The target is an X8 domain-containing protein from flowering plants (Mesangiospermae): MNFSFHNQWMGASEKFVSHFFKSKLLIYGNMATKCLFKCLGGEFEQWCVADEQIPDDELQMALDWACGKGGANCSSIQPNQPCFNPNTVKDHASFAFNNYFQSFKHQGGSCFFKGAAIITELDPSHGSCQYEFIP

The starting binder is a nanobody: EVQLVESGGGVVQPGGSLRLSCAASGFTPSTYIMYWYRQAAGIERELIARILRIGWIWYVDSVKGRFTISRDNSENTMYLQMNSLRAEDTGLYYCAKDNSDDDHYGNPPIWGQGTLVTVSS

A model of the two together, with the target as the first chain:
């Protein structure tokens, strides 16, 4: 099976091309197609999530900052809320980091968190848990 | 005022070694958390090594055992010794300084300009 996209999406608007390309990347995945999209001036949607290699105690400190002084809206990771499960520090930190990043990225906020966070172009939403992307 | 300047990059064969330097000005490296990142084409910057103010060091698994971070405050310089280099180590290497107090996580770091490492036969 060939994972490259066919050329029929090349004339679409940037928003349409981004949605179509993301769909095909999720299904077939292909480095050449991603490079072509970026060369045409397209940009993938980006989310900020926890780096799984960072220890839970460091992730917990960053998560606590994000939900507290950082000003992220962490109501969705509370018990009985859509993003509570999986009930792990890594999943909770990922939600909090992204909420902070999306809310503040145009106001100086970053996806750094002292090295605890990474950028992903794959939508981390799952089940009823939706991770925002704010343009 | 604060500046980071990387050097020591170059072309090397697989299995070879390079030592990168990060010359700091406007601060003392041991008083801040310091980082090494790398960026391959088409990929976001990847944290590969971190040294805390007290000297504790973390490495990403892909470089552990091959790379060594260190610093020399008398030269105001942080180093990355890279051994057993592989093709996948090719990229721009950046040093970075934590740009906040220990309990503030929202600010981006201060970056150097990067030095290119190419591992090719």
């Amino acid at each position: 099976m060939n994972f490259s996209f066919h050329n029929q999406w090349m004339g679409a608007s940037e928003k349409f091309v981004s949605h179509f390309f993301k769909s095909k990347l999720l299904i077939y995945g292909n480095m050449a197609t991603k490079c072509l999209f970026k060369c045409l001036g397209g940009e993938f949607e980006q989310w900020c999530v926890a780096d799984e290699q960072i220890p839970d105690d460091e992730l917990q400190m960053a998560l606590d900052w994000a939900c507290g002084k950082g000003g992220a809206n962490c109501s969705s990771i509370q018990p009985n809320q859509p993003c509570f499960n999986p009930n792990t520090v890594k999943d909770h930190a990922s939600f909090a980091f992204n909420n902070y990043f999306q809310s503040f990225k145009h106001q100086g906020g970053s996806c750094f968190f002292k090295g605890a966070a990474i950028i992903t172009e794959l939508d981390p939403s799952h089940g009823s848990c939706q991770y925002e992307f704010i343009p | 005022e604060v500046q980071l300047v990387e050097s020591g990059g170059g072309v090397v064969q697989p299995g070879g070694s390079l030592r990168l330097s990060c010359a700091a000005s406007g601060f003392t490296p041991s008083t801040y958390i310091m980082y090494w990142y790398r960026q391959a084409a088409g990929i976001e910057r990847e944290l590969i090594a971190r040294i805390l103010r007290i000297g504790w060091i973390w490495y990403v698994d892909s470089v552990k055992g091959r790379f060594t971070i260190s610093r020399d405050n008398s030269e105001n310089t942080m180093y990355l010794q890279m051994n057993s280099l592989r093709a996948e180590d090719t990229g721009l290497y950046y040093c970075a300084k934590d740009n906040s107090d220990d309990d503030h996580y929202g600010n981006p770091p201060i970056w150097g300009q990067g030095t290119l490492v190419t591992v090719s036969s």

The site includes a target loop from Ser110 to Gly115 and a helical surface bearing Met61, Ala62 and Trp65. The nanobody's CDR3 spans both, with Tyr105 and Gly106 making backbone hydrogen bonds to target Phe113 and Ser110. Binder Tyr35, Tyr37 and Pro109 gather around target Phe112, while binder Arg50 and Asp98 form salt bridges with target Glu58 and Lys114, respectively.

All structures and binding effects described here are computed, not measured. Residues are numbered sequentially along each chain, without an antibody scheme. Each variant is made from and compared with the current lead, initially the starting nanobody, and its mutations are kept only if it ranks higher.

W58N+P108E is predicted to bind worse. In the lead, Trp58 of CDR2 rests against target Ile54, and Pro108 of CDR3 against target Ser110. The variant has no reliably modelled pose. Losing a hydrophobic contact or loosening the loop could each be responsible.

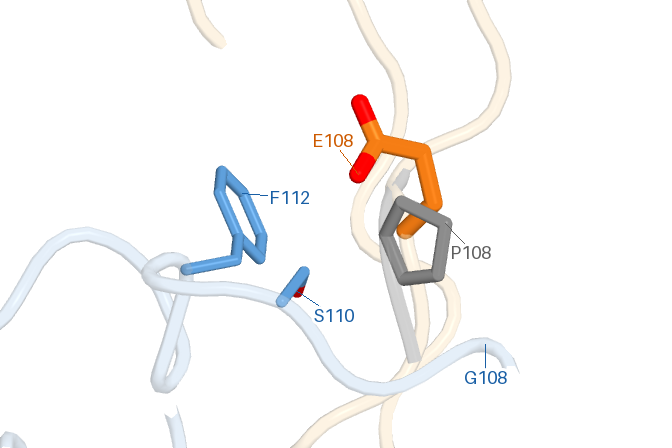
P108E near target Gly108, Ser110 and Phe112, with the old side chain in gray, the new one in orange and target residues in blue. Throughout, dashed lines are the polar contacts of just the one model drawn; the text counts only contacts that most of the models share.

W58F+N107A increases predicted affinity and becomes the current lead. The smaller ring of Phe58 preserves the contact with target Ile54, and binder Val60 now meets target Gln53. Ala107, like the asparagine before it, only grazes target Ser110 and Phe112. The gain cannot be assigned to either mutation alone.

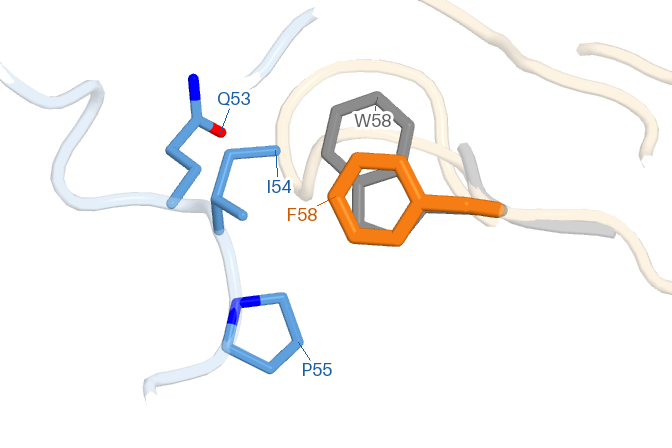
W58F beside target Gln53, Ile54 and Pro55.

Y35R ranks far lower. Tyr35 of CDR1 lies against target Phe112 and Lys114, and with arginine there the complex cannot be modelled with confidence. A plausible cause is the exchange of a flat ring for a flexible, positive side chain next to a positive lysine.

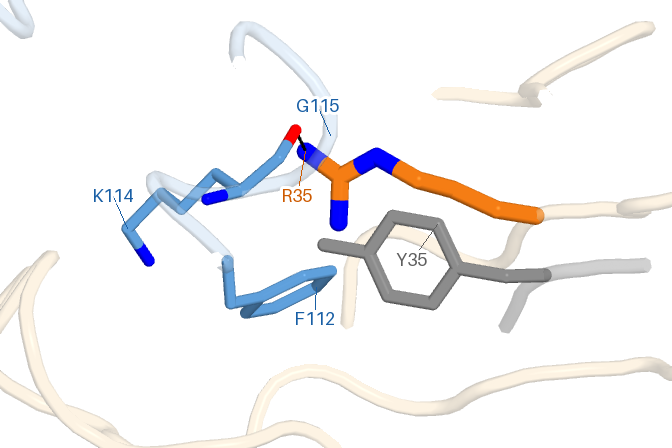
Y35R with target Phe112, Lys114 and Gly115.

S100R leaves predicted affinity about the same. Binder Ser100 makes only glancing contact with target Lys114, and the arginine finds no consistent partner, suggesting that this side chain contributes little. Serine stays.

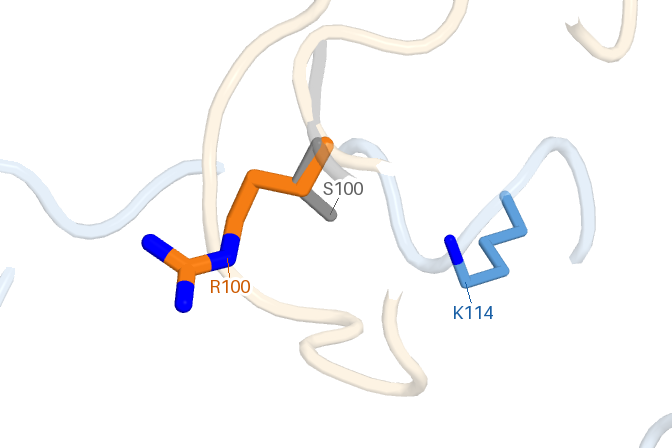
S100R near target Lys114.

I54D+H104D is predicted to stabilize the complex, and both mutations are carried forward. Binder residue 54 has no persistent target contact in either form, and Asp104 touches target Trp65 more lightly than the histidine does. These contacts do not explain the improvement or show which mutation supplies it.

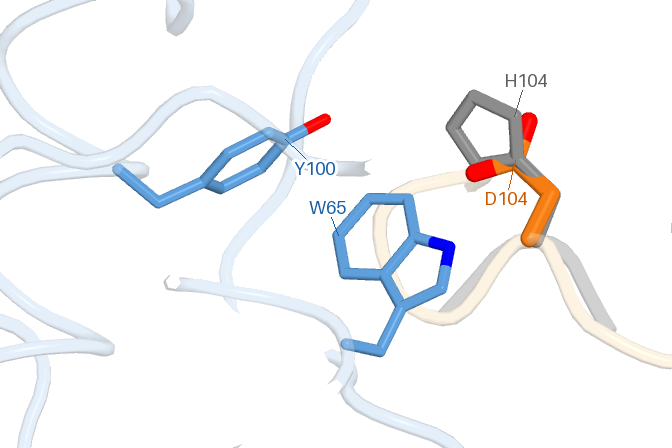
H104D with target Trp65 and Tyr100.

With P109Y, predicted affinity decreases. The tyrosine keeps the proline's contact with target Phe112 and adds a hydrogen bond to the backbone of target Gly115. Other contacts also form along CDR3, but binder Tyr35 parts from target Phe112, and binder Pro108 from target Ser110. The new bonds apparently do not repay the disturbed packing.

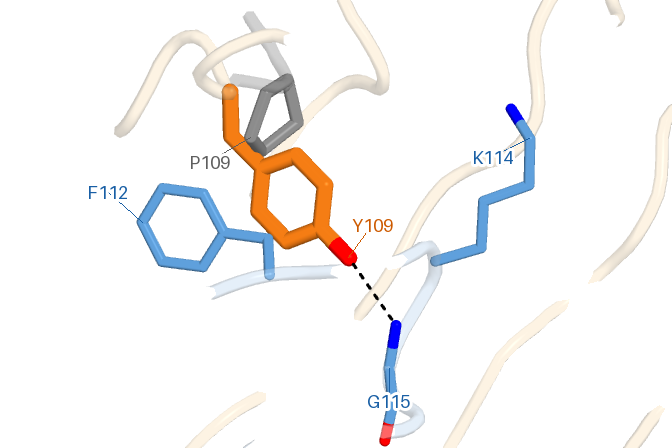
P109Y beside target Phe112, Lys114 and Gly115.

G106L is predicted to bind far worse. In the lead, the backbone of Gly106 is hydrogen-bonded to target Ser110, whereas the variant yields no dependable pose. Glycine permits a close approach and unusual backbone angles, and leucine may deny the loop either one.

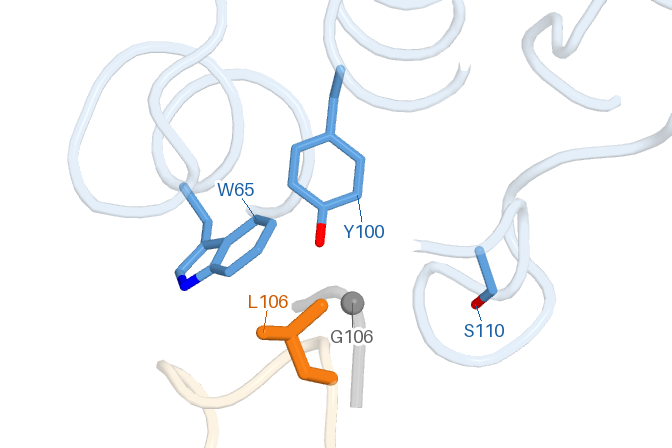
G106L with target Trp65, Tyr100 and Ser110.

D98L+Y105P ranks lower. Leu98 touches target Phe112 and Lys114 but cannot form the aspartate's salt bridge. Pro105 retains the backbone hydrogen bond to target Phe113 and still meets target Trp65, though it no longer reaches Ala62 on the same helix. The lost charge pair and the lost aromatic ring are both plausible costs.

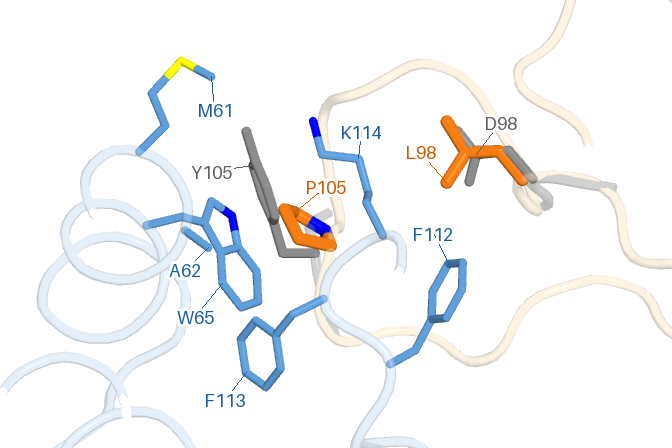
D98L+Y105P among target Met61, Ala62, Trp65, Phe112, Phe113 and Lys114.

Y105I+A107V is predicted to destabilize the complex. Ile105 reaches all the tyrosine's neighbours and target Met61 too, while Val107 merely brushes target Phe112. However, the backbone hydrogen bonds from binder residues 103, 105 and 106 to target Trp65, Phe113 and Ser110 disappear. Both new side chains branch close to the backbone, so either might distort the loop.

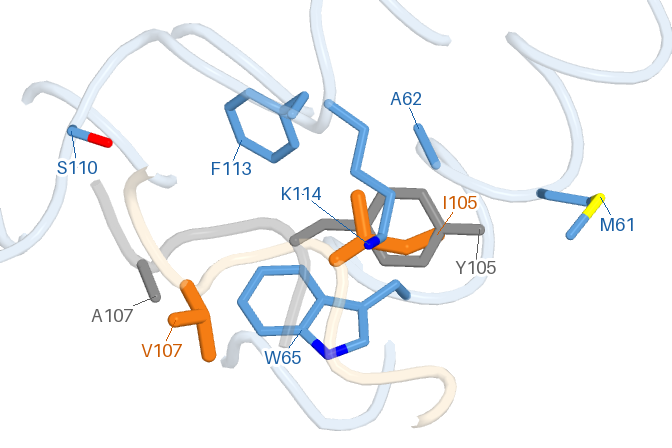
Y105I+A107V among target Met61, Ala62, Trp65, Ser110, Phe113 and Lys114.

G106N sharply decreases predicted affinity. The asparagine lies against target Trp65 and Tyr100 and still hydrogen-bonds to target Ser110, but the glycine's backbone-to-backbone bond is gone. The nanobody shifts, and its Tyr37, Val60 and Pro108 lose their contacts with target Phe112, Gln53 and Ser110. Making room for this side chain seems to cost contacts across the interface.

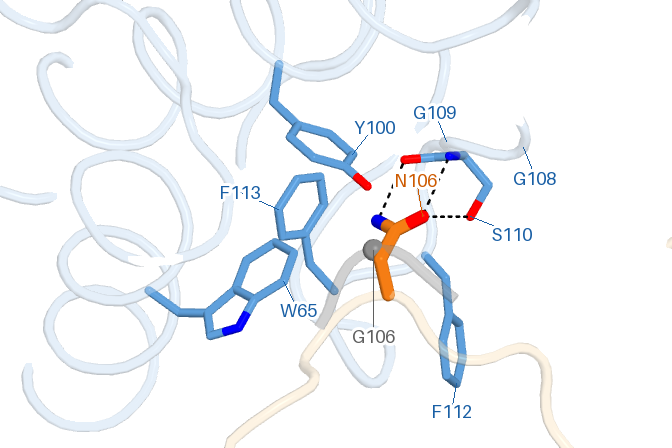
G106N with target Trp65, Tyr100 and the loop around Ser110.

D98Y+G106P ranks far lower. It replaces both the aspartate that pairs with target Lys114 and the glycine that bonds to target Serine 110, and no trustworthy pose emerges. Proline restricts the backbone and has no amide hydrogen to donate, which may suit position 106 poorly, but its effect cannot be separated from that of Tyr98.

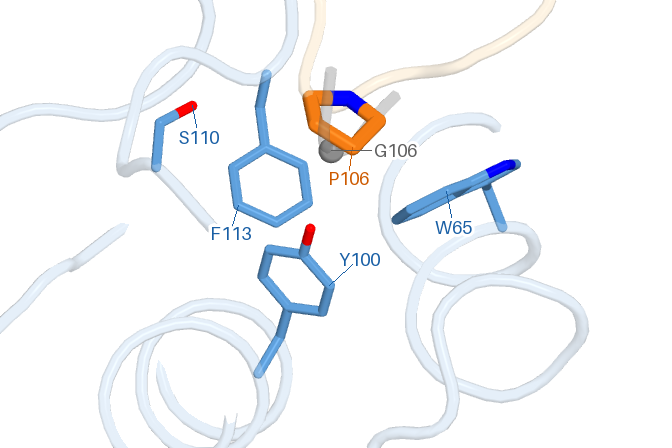
G106P near target Trp65, Tyr100, Ser110 and Phe113.

P29I ranks about level with the current lead and is not kept. Neither residue at this CDR1 position has a lasting contact with the target, consistent with the neutral result.

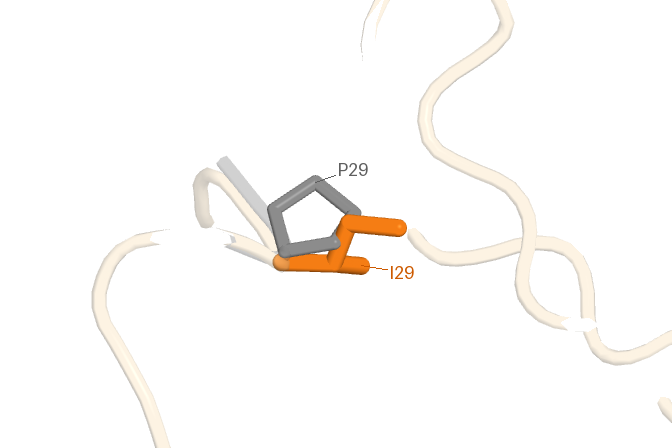
P29I, with no target residue close enough to be drawn.

G106S is predicted to bind worse. The serine touches target Trp65 but gives up the glycine's hydrogen bonds to target Ser110. Binder Asp103 and Tyr105 also lose their backbone bonds, although Asp101 and Asp104 gain new ones to target Lys114. The penalty is milder than with leucine or asparagine, yet even a small side chain appears to misalign the loop.

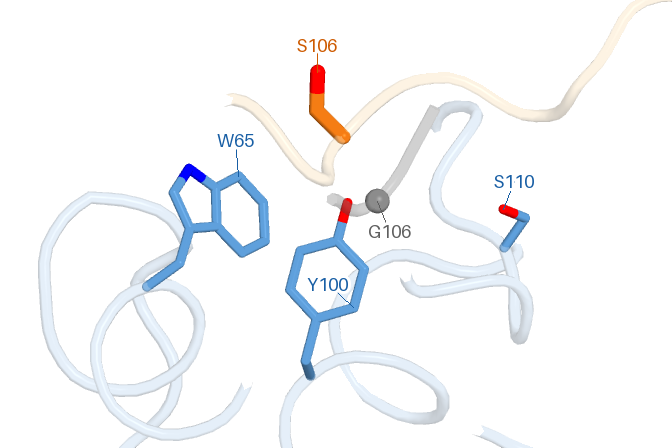
G106S beside target Trp65, Tyr100 and Ser110.

For Y35F+D103T, predicted affinity decreases. Phe35 keeps the contacts with target Phe112 and Lys114, and Thr103 keeps the backbone hydrogen bond to target Trp65. The contacts thus offer no explanation, and either the missing hydroxyl at 35 or the missing charge at 103 could matter.

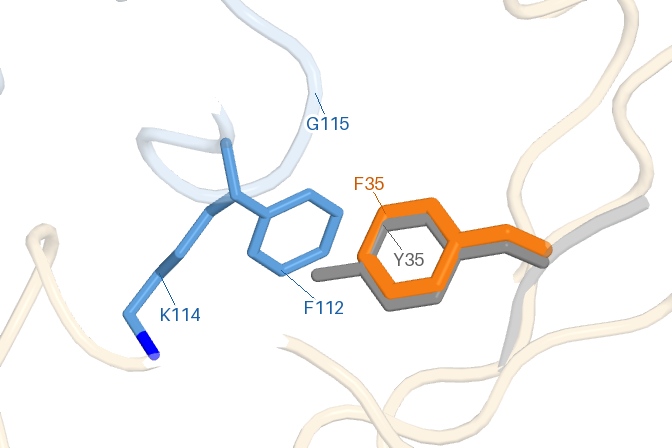
Y35F with target Phe112, Lys114 and Gly115.

L52E is predicted to bind better and becomes the current lead. Neither leucine nor glutamate at this CDR2 position engages the target steadily. The benefit may be indirect, perhaps electrostatic, but the contacts do not account for it.

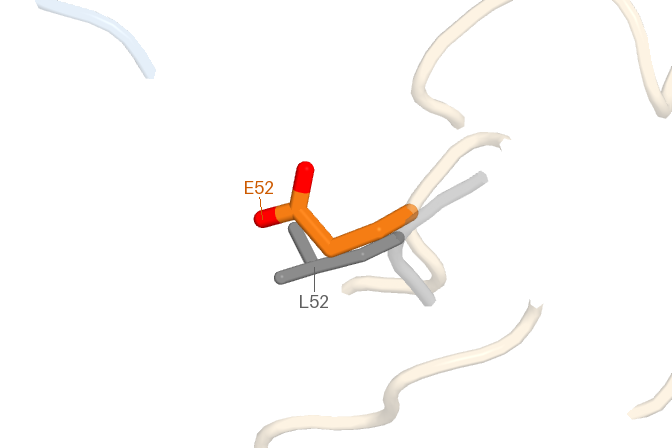
L52E, with no target residue near enough to show.

F58Y ranks lower. The tyrosine sits against target Ile54 and Pro55, as phenylalanine does in the current lead, and adds a hydrogen bond to the backbone of target Gln53. Stripping water from the hydroxyl may cost more than that bond returns.

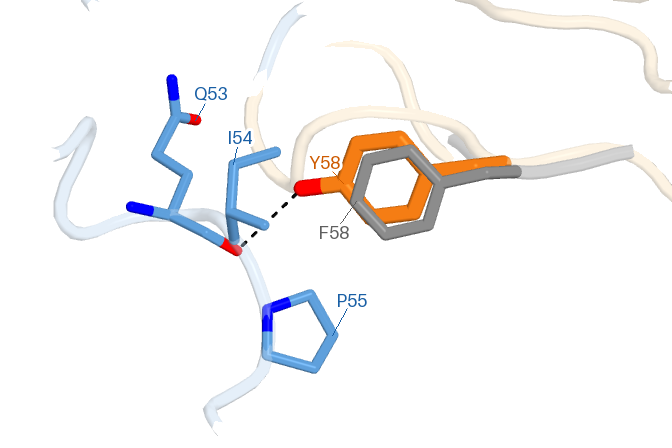
F58Y beside target Gln53, Ile54 and Pro55.

Y105F is predicted to bind about equally well, so tyrosine remains. Phenylalanine preserves the contacts with target Ala62, Trp65, Phe113 and Lys114, keeps the backbone hydrogen bond, and also reaches target Met61. The hydroxyl appears dispensable here.

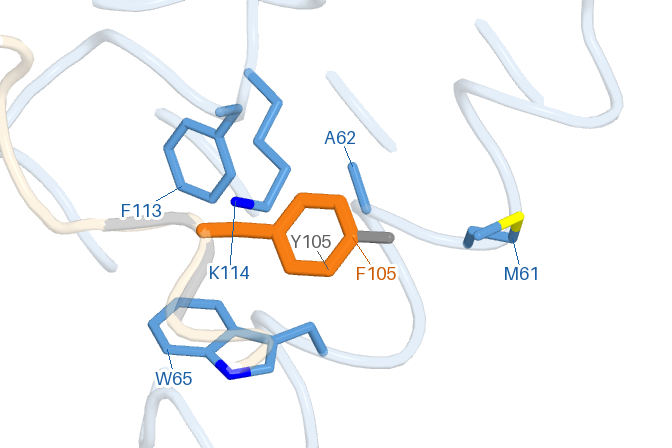
Y105F among target Met61, Ala62, Trp65, Phe113 and Lys114.

A107I is predicted to destabilize the complex. Despite its size, isoleucine only skims target Ser110 and Phe112, as alanine does. Binder Ser100 gains a hydrogen bond to target Lys114 and binder Tyr105 reaches target Met61, so lost contacts are not the explanation. A branched side chain may strain the loop, which would also fit the earlier variant containing Val107.

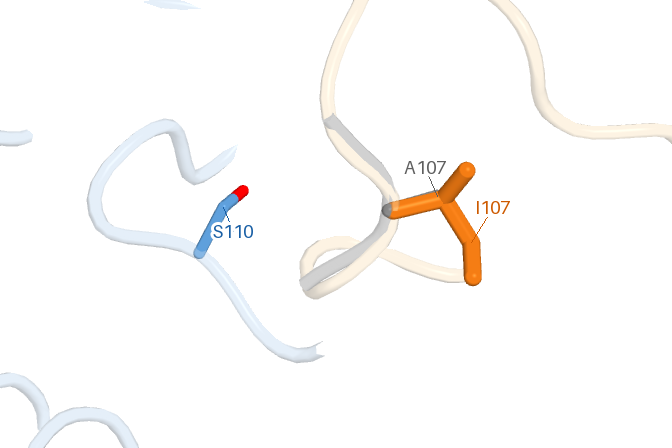
A107I near target Ser110.

The best design carries L52E+I54D+W58F+H104D+N107A, ranks far higher than the start and has a confidently predicted interface. Its sequence is: EVQLVESGGGVVQPGGSLRLSCAASGFTPSTYIMYWYRQAAGIERELIARIERDGWIFYVDSVKGRFTISRDNSENTMYLQMNSLRAEDTGLYYCAKDNSDDDDYGAPPIWGQGTLVTVSS

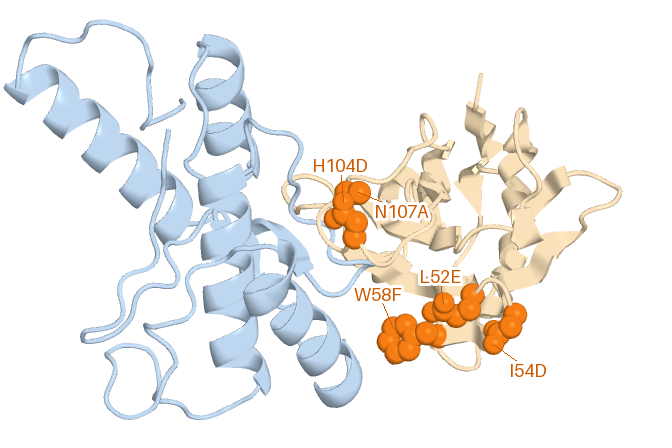
The whole final complex, with the target in pale blue, the binder in pale orange and side chains that differ from the start as orange spheres.

Against this target, the predictions favor a CDR3 whose backbone can hydrogen-bond to target Trp65, Ser110 and Phe113. That calls for glycine at binder position 106 and is well served by tyrosine or phenylalanine at 105, followed by a small residue at 107 and prolines at 108 and 109. The best design also keeps Tyr35 and Tyr37 against target Phe112, and Arg50 and Asp98 opposite target Glu58 and Lys114, although positions 37 and 50 are untested and 98 and 108 are varied only in pairs. Beside target Ile54 and Pro55, phenylalanine is preferred to tyrosine at binder position 58. Away from direct contact, glutamate is favored over leucine at 52, while the aspartates at 54 and 104 are supported only together.

The predictions disfavor every replacement tried for binder Gly106, as well as arginine at 35, isoleucine at 107 and tyrosine at 109. They favor preserving the existing backbone bonds and aromatic packing over adding contacts that displace them.